User: The target is an outer membrane protein assembly factor BamE domain-containing protein from Gammaproteobacteria: MNIYPKVGIDNIQLGMNRRQVTDILGEPLEINTEKGDVEWVYTQNLELSFQREDLYLLGVITIGCKSARLYSKRIIGCNEGELTNIFPFLSLEDDFEEFGKDYVSQEKELSVWVTDGNVTNVSIFPEYDSTGEIPIWPKLSTVQI

The starting binder is an antibody Fv: VH: EVKLLESGPGLVQPSQTLSLTCTVSGFSERRTYVSWVRQPPGKGLEWIAAIRYSGDTEYNSALKSRLSINRDTSKSQVFLKMNSLQTEDTAIYFCTRKNKHPPFHYWGPGTMVTVSS VL: DIQMTQSPPSLSASLGDKVTITCQASQDIGNQLAWYQQKPGKAPRQLIRYASFQALGTPSRFSGSGSGRDFSFSISNVASEDIASYYCLQLSGEETFGAGTKLEIK

In silico complex, binder last:
């Protein structure tokens, strides 16, 4: 599985609607709803977020799969002490103690979560407009015959 | 560094307006749900109000006529106002943040508000 | 307006016991329920979300079950650090806490 910041993973792109996602990945294992927001859970620790404010377009992809690669390098399970050497664009944004630490790149719209000294999750987001509130969805790669 | 911190007046008089501030920081605040929960001394928890990153608000219907929740344009602060205070509004007021990726519910330390003459 | 009935209001246990706390919703809320622990003088901590999923960092001895209107929370192998008040929270509509359960160790 390859992670493409601001765009998606493999065949799944930020900005897809739920039907476009099921056409590619099939039905999720679980659907969790809270306050109108929808989270889809797939195998291999893949989670897809469809939020009310995004009109239920795919707005966040969260990856916990150990085979996942960011710029051709493995990231899940990476030791915190090596993290910023391997990925120099990351910096510590927040320390939430027992809940973990958030390493981010605002330029790449990337959040890398560290729990107990190791990377457990990577979340990717779309680029946002100048207000920081409205997604600029990546263009869908389409080949028409 | 504290990522979720309440501040408020401590002691206020009945009929006055309570103003509380929650300082919220971090990359993921764009996608967060910030809420206020209060707890009277020796009693249970009561949800008061919430605001989404979009600015959409929700209120406890029993308190709604006295409440206003807002965020500033920097999105580092969330404000709660409660008008027409009474002694039963005496409580610890918690600011809370729901992180979604990964999911956890983070609570501030709370600030005590005493409504007394 | 969704009412939450939490039982019992207090509970006394010995170390190593299994204890169970219940919440009943006045209407169907699916799995939109969470459980919280509040130790004396501290802010609450979420232990369970979506009725049965352990929140980040939750010890395995804490578990939740149920859907619809009837929900249970269990602590297996109760330890002294589990002395706290426990609350359910429904998230289907306007958020509503249960009245709480105070756990004491005899």

What is the site like?

Model: It is a largely acidic surface of strands and loops, including target E30, E34, D37, E47 and E53, with basic residues at K35 and R52 and an aromatic patch at F96, F99 and W113. The heavy chain supplies most of the contact. All structures and binding effects here are computed, and none is measured. Binder residues are marked heavy or light, and numbering is sequential along each chain.

User: What does heavy F27Y + heavy S54N do?

Model: Predicted binding is unchanged. In CDR-H1, the tyrosine keeps most of the phenylalanine's neighbors, including target V104 and F125, and adds a hydrogen bond to target E109. In CDR-H2, the asparagine still touches target E53 but lacks the serine's hydrogen bond to it. Gain and loss may cancel, or both may be minor. The starting sequence remains the working design.

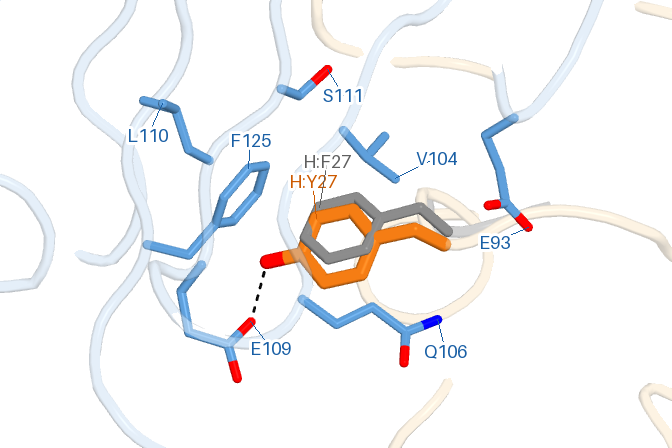
Heavy F27Y near target V104, E109 and F125, with the old side chain gray, the new one orange and target residues blue. Here and below, any dashes link polar atoms that lie close in one sampled model; the text follows the consensus of the predictions, so the two can differ.

User: And heavy R30K + light F53R?

Model: The modelled interaction gets stronger, and this mutant becomes the working design. Light F53 in CDR-L2 rests against target E30, whereas arginine forms salt bridges with target E30 and E47. In CDR-H1, heavy R30 gives up a salt bridge to target E109 and contact with Y128, leaving a lysine that only grazes target G132. Matching a positive charge to the acidic strands is the likelier source of the gain, though neither substitution is tested alone.

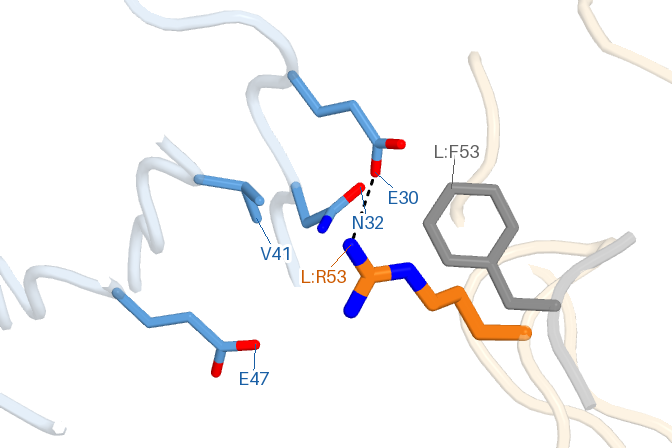
Light F53R with target E30, N32, V41 and E47.

User: What about heavy K30T?

Model: It ranks about the same, so lysine stays. Threonine turns the faint contact with target G132 into a hydrogen bond to its backbone, and the binder settles differently, with heavy R31 reaching target E109. This position seems to accept a short polar side chain as readily as lysine.

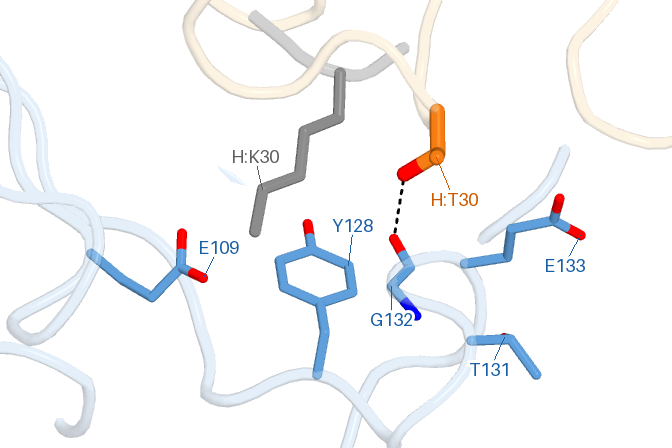
Heavy K30T with target E109, Y128 and G132.

User: How does heavy R52S fare?

Model: Predicted binding is reduced, and the arginine is retained. From CDR-H2 it forms salt bridges with target D37 and E53, despite lying near the positive target R52. Serine manages only a hydrogen bond to target E53. The long, charged side chain apparently gains more from spanning those acids than it pays in repulsion.

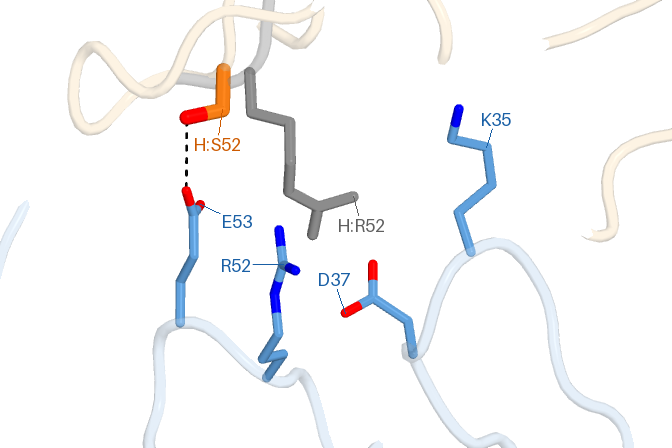
Heavy R52S with target K35, D37, R52 and E53.

User: What happens with heavy P102V?

Model: The modelled interaction holds steady. Both proline and valine lie against target W113 from this CDR-H3 position, which suggests that a compact nonpolar side chain is enough and that proline's rigid ring is not essential. The working design keeps proline.

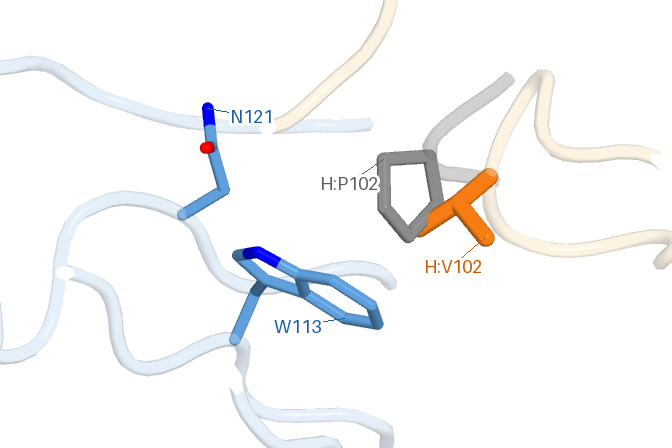
Heavy P102V beside target W113 and N121.

User: And heavy K100H, in the same loop?

Model: Predicted binding is unchanged, so the substitution is not adopted. The lysine's salt bridge to target D37 disappears, and histidine only brushes target Q51. That bridge may contribute little, as often happens when water can satisfy both charges nearly as well.

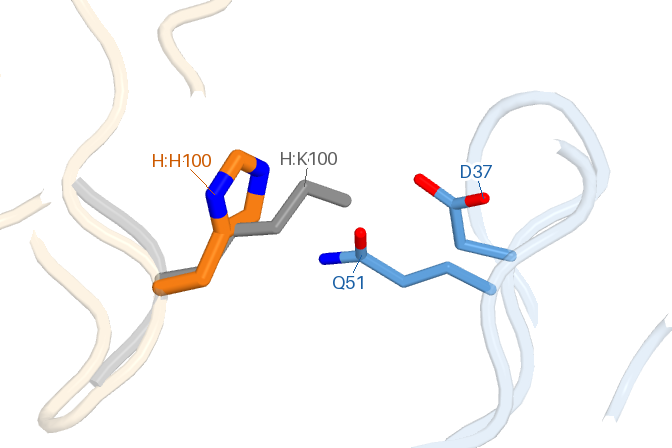
Heavy K100H with target D37 and Q51.

User: What does heavy P103K do?

Model: It is predicted to strengthen binding and joins the working design. The proline in CDR-H3 has no stable contact with the target, while lysine reaches a salt bridge with target E47. The binder also repositions, bringing heavy F27 away from target F96 and back to E93 and V104. The new charge pair is a plausible cause, although removing proline may also let the loop sit differently.

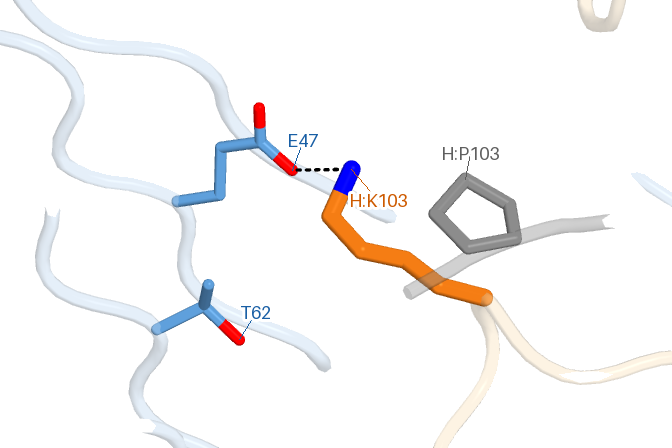
Heavy P103K with target E47 and T62.

User: How about heavy K100V + heavy H105E?

Model: This mutant ranks level with the working design and is set aside. In the repositioned CDR-H3, heavy K100 pairs with target E109, hydrogen bonds to Q51 and lies against F125 and Y128. Valine keeps just a slight touch on target F125, and neither residue at heavy 105 has a lasting target contact. Heavy K30 takes over the salt bridge to target E109, which may cushion the loss.

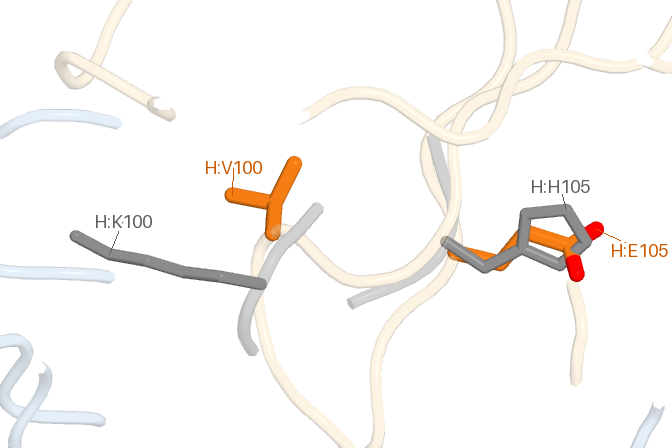
Heavy K100V + heavy H105E, with the old binder overlaid on the new pose and no target residue near enough to draw.

User: And heavy Y106E?

Model: The modelled interaction is about as strong as before, and tyrosine stays. At the end of CDR-H3, it hydrogen bonds to target D94 and leans on D94 and F96. Glutamate loses those contacts and puts a negative charge near target D94. That looks unfavorable, so the contacts do not explain the tolerance.

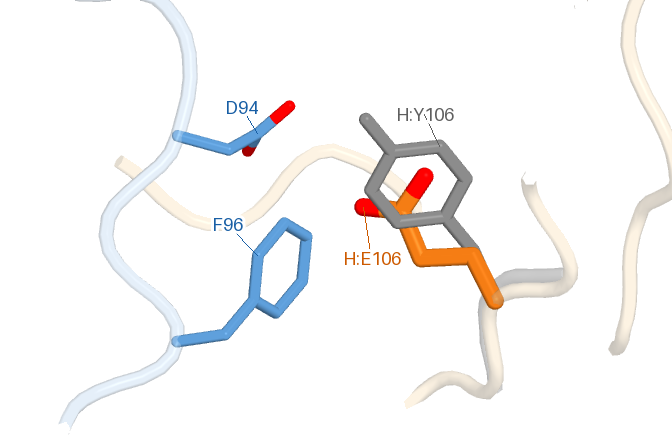
Heavy Y106E beside target D94 and F96.

User: What comes of heavy E29F + light E95N?

Model: The pair ranks worse and is dropped. Heavy 29 in CDR-H1 makes no consistent target contact with either side chain. In CDR-L3, light E95 has a salt bridge with target K35, which asparagine reduces to a neutral hydrogen bond. Losing that charge pair is the most direct explanation, but the phenylalanine could act indirectly, and contacts with target F96 and F125 are also lost elsewhere.

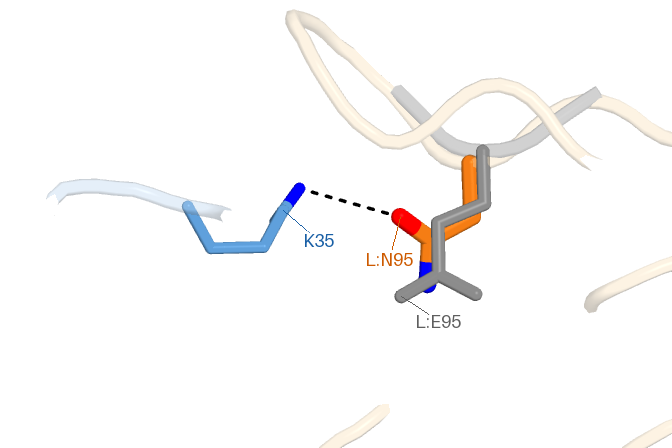
Light E95N next to target K35.

User: What about heavy Y53F?

Model: Predicted binding stays where it is, as does the working design. Either ring at this CDR-H2 position sits against target E53 and E133, so the tyrosine hydroxyl appears dispensable.

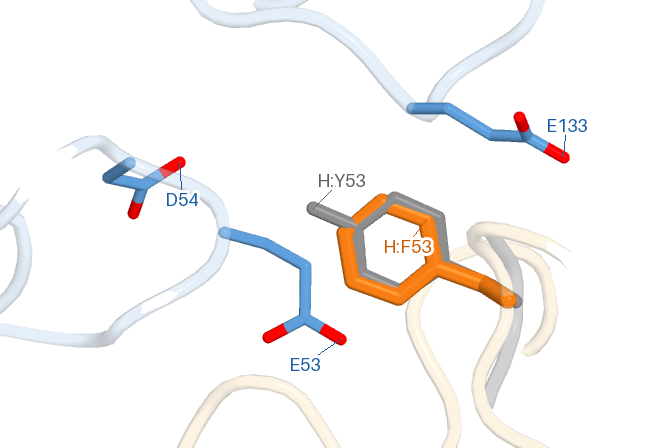
Heavy Y53F with target E53, D54 and E133.

User: How does light N31G + light L91F compare?

Model: It ranks about the same and is not carried forward. Glycine in CDR-L1 removes the asparagine's hydrogen bond to target N32, while phenylalanine in CDR-L3 touches target E34 as leucine does. Light R49 gains a salt bridge to target E34, possibly offsetting the lost bond.

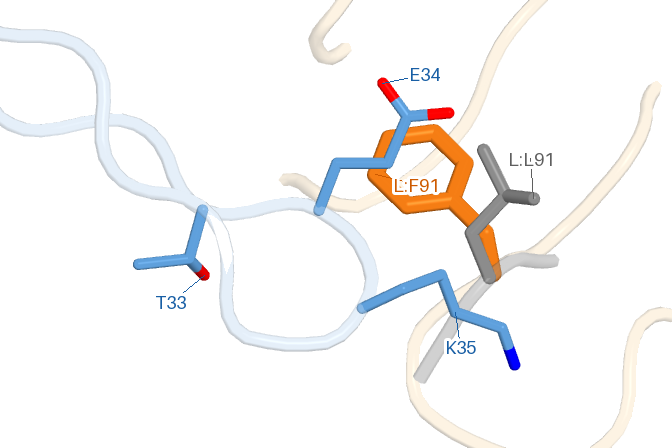
Light L91F with target T33, E34 and K35.

User: And heavy G26T + heavy Y106M?

Model: The modelled interaction gets weaker, so neither is kept. Threonine in CDR-H1, like glycine, hardly reaches target E93. Methionine stays against target F96 but loses the tyrosine's contacts with D94. Meanwhile heavy F27 comes away from target E93 and V104. Since heavy Y106E is tolerated, replacing the flexible glycine may be what disturbs the interface, though this mutant cannot separate the two substitutions.

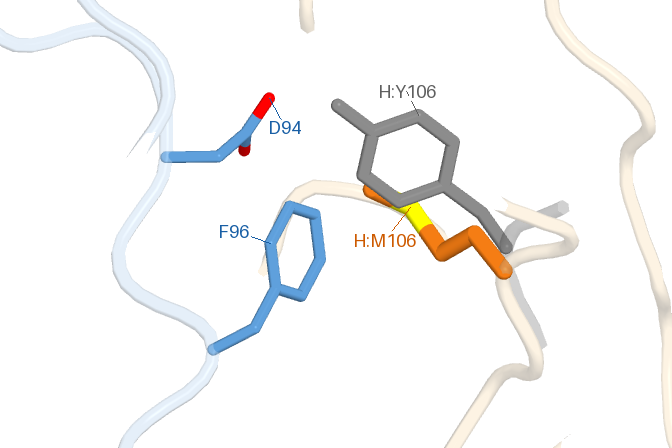
Heavy Y106M beside target D94 and F96.

User: What does light Q32H do?

Model: It leaves predicted binding unchanged, and glutamine stays. Both residues touch target T33 from CDR-L1. Histidine adds a hydrogen bond to that residue's backbone, and heavy K98 gains a salt bridge to target D37. These polar contacts may do little more than replace interactions with water.

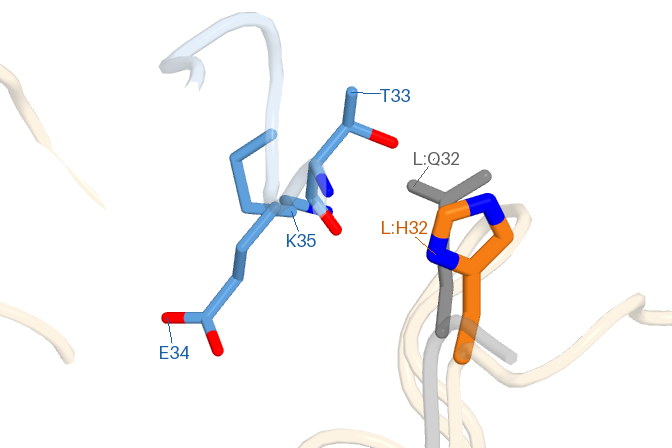
Light Q32H with target T33, E34 and K35.

User: What about heavy G26K + heavy Y106A?

Model: This pair is predicted to weaken binding and is discarded. Lysine trades the glycine's faint contact with target E93 for one with Q106, and alanine touches target F96 without the tyrosine's hydrogen bond to D94. The start of the heavy chain gains contacts with target D94, D95 and F96, which evidently do not make up the deficit. Heavy F27 again loses its backbone hydrogen bond to target E93, although that bond is also absent from the better-ranked heavy R30K + light F53R mutant. A preference for glycine at heavy 26 fits these results, but remains an inference.

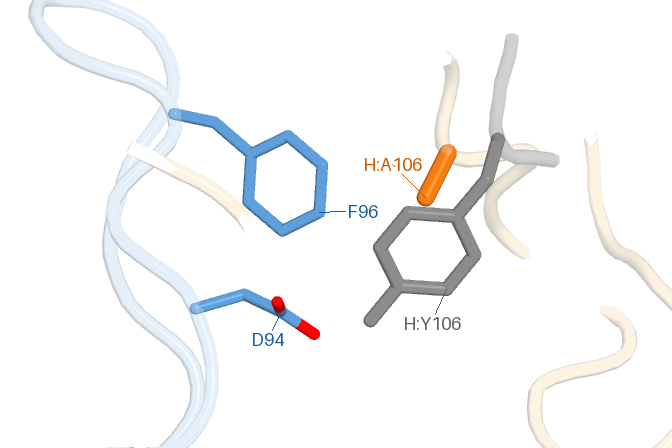
Heavy Y106A beside target D94 and F96.

User: How does heavy R31F + light Y50K fare?

Model: Predicted binding is greatly reduced, and the working design stands. In CDR-H1, heavy R31 forms a salt bridge with target D54, lies against Y128 and hydrogen bonds to the backbone of E133, whereas phenylalanine holds no stable contact. In CDR-L2, lysine keeps target N32 and pairs with E34, but loses the tyrosine's contacts with T33 and E39. The whole binder moves. Losing the arginine's anchorage probably matters, but either substitution could contribute.

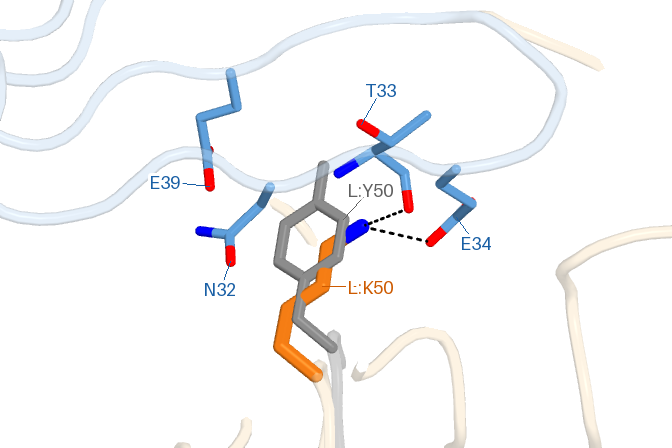
Light Y50K with target N32, T33, E34 and E39.

User: Which design is best overall?

Model: Heavy R30K + heavy P103K + light F53R, which ranks better than the start and has a confidently predicted interface: VH: EVKLLESGPGLVQPSQTLSLTCTVSGFSEKRTYVSWVRQPPGKGLEWIAAIRYSGDTEYNSALKSRLSINRDTSKSQVFLKMNSLQTEDTAIYFCTRKNKHPKFHYWGPGTMVTVSS VL: DIQMTQSPPSLSASLGDKVTITCQASQDIGNQLAWYQQKPGKAPRQLIRYASRQALGTPSRFSGSGSGRDFSFSISNVASEDIASYYCLQLSGEETFGAGTKLEIK

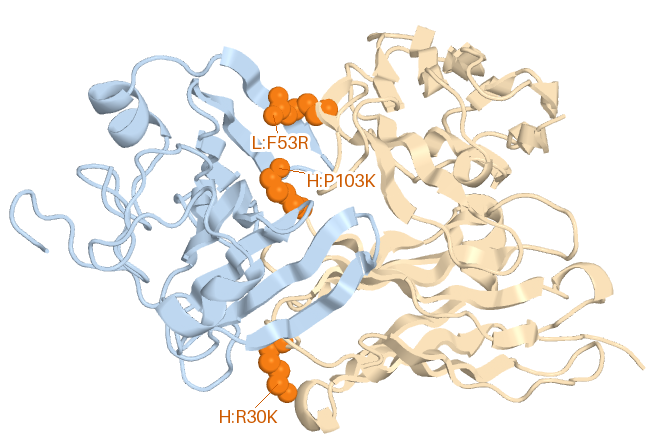
The final complex, with the target pale blue, the binder pale orange and the substituted side chains as orange spheres.

User: What does this target want from a binder?

Model: The predictions favor long, positive side chains that reach its acids: lysine at heavy 103 for target E47 and arginine at heavy 52 for target D37 and E53. Paired substitutions also point, less certainly, to light R53 for target E30 and E47, heavy R31 for target D54, and an acid at light 95 for target K35. Aromatic rings provide much of the remaining modelled contact, with heavy F27 against target V104 and F125, heavy F104 against target F96 and W113, and light Y50 against target N32 and T33. Heavy 30, 53, 100 and 102 tolerate the alternatives tried. The predictions argue against shortening heavy R52 to serine and suggest caution in replacing heavy G26, neutralizing light E95, or changing heavy R31 and light Y50 together.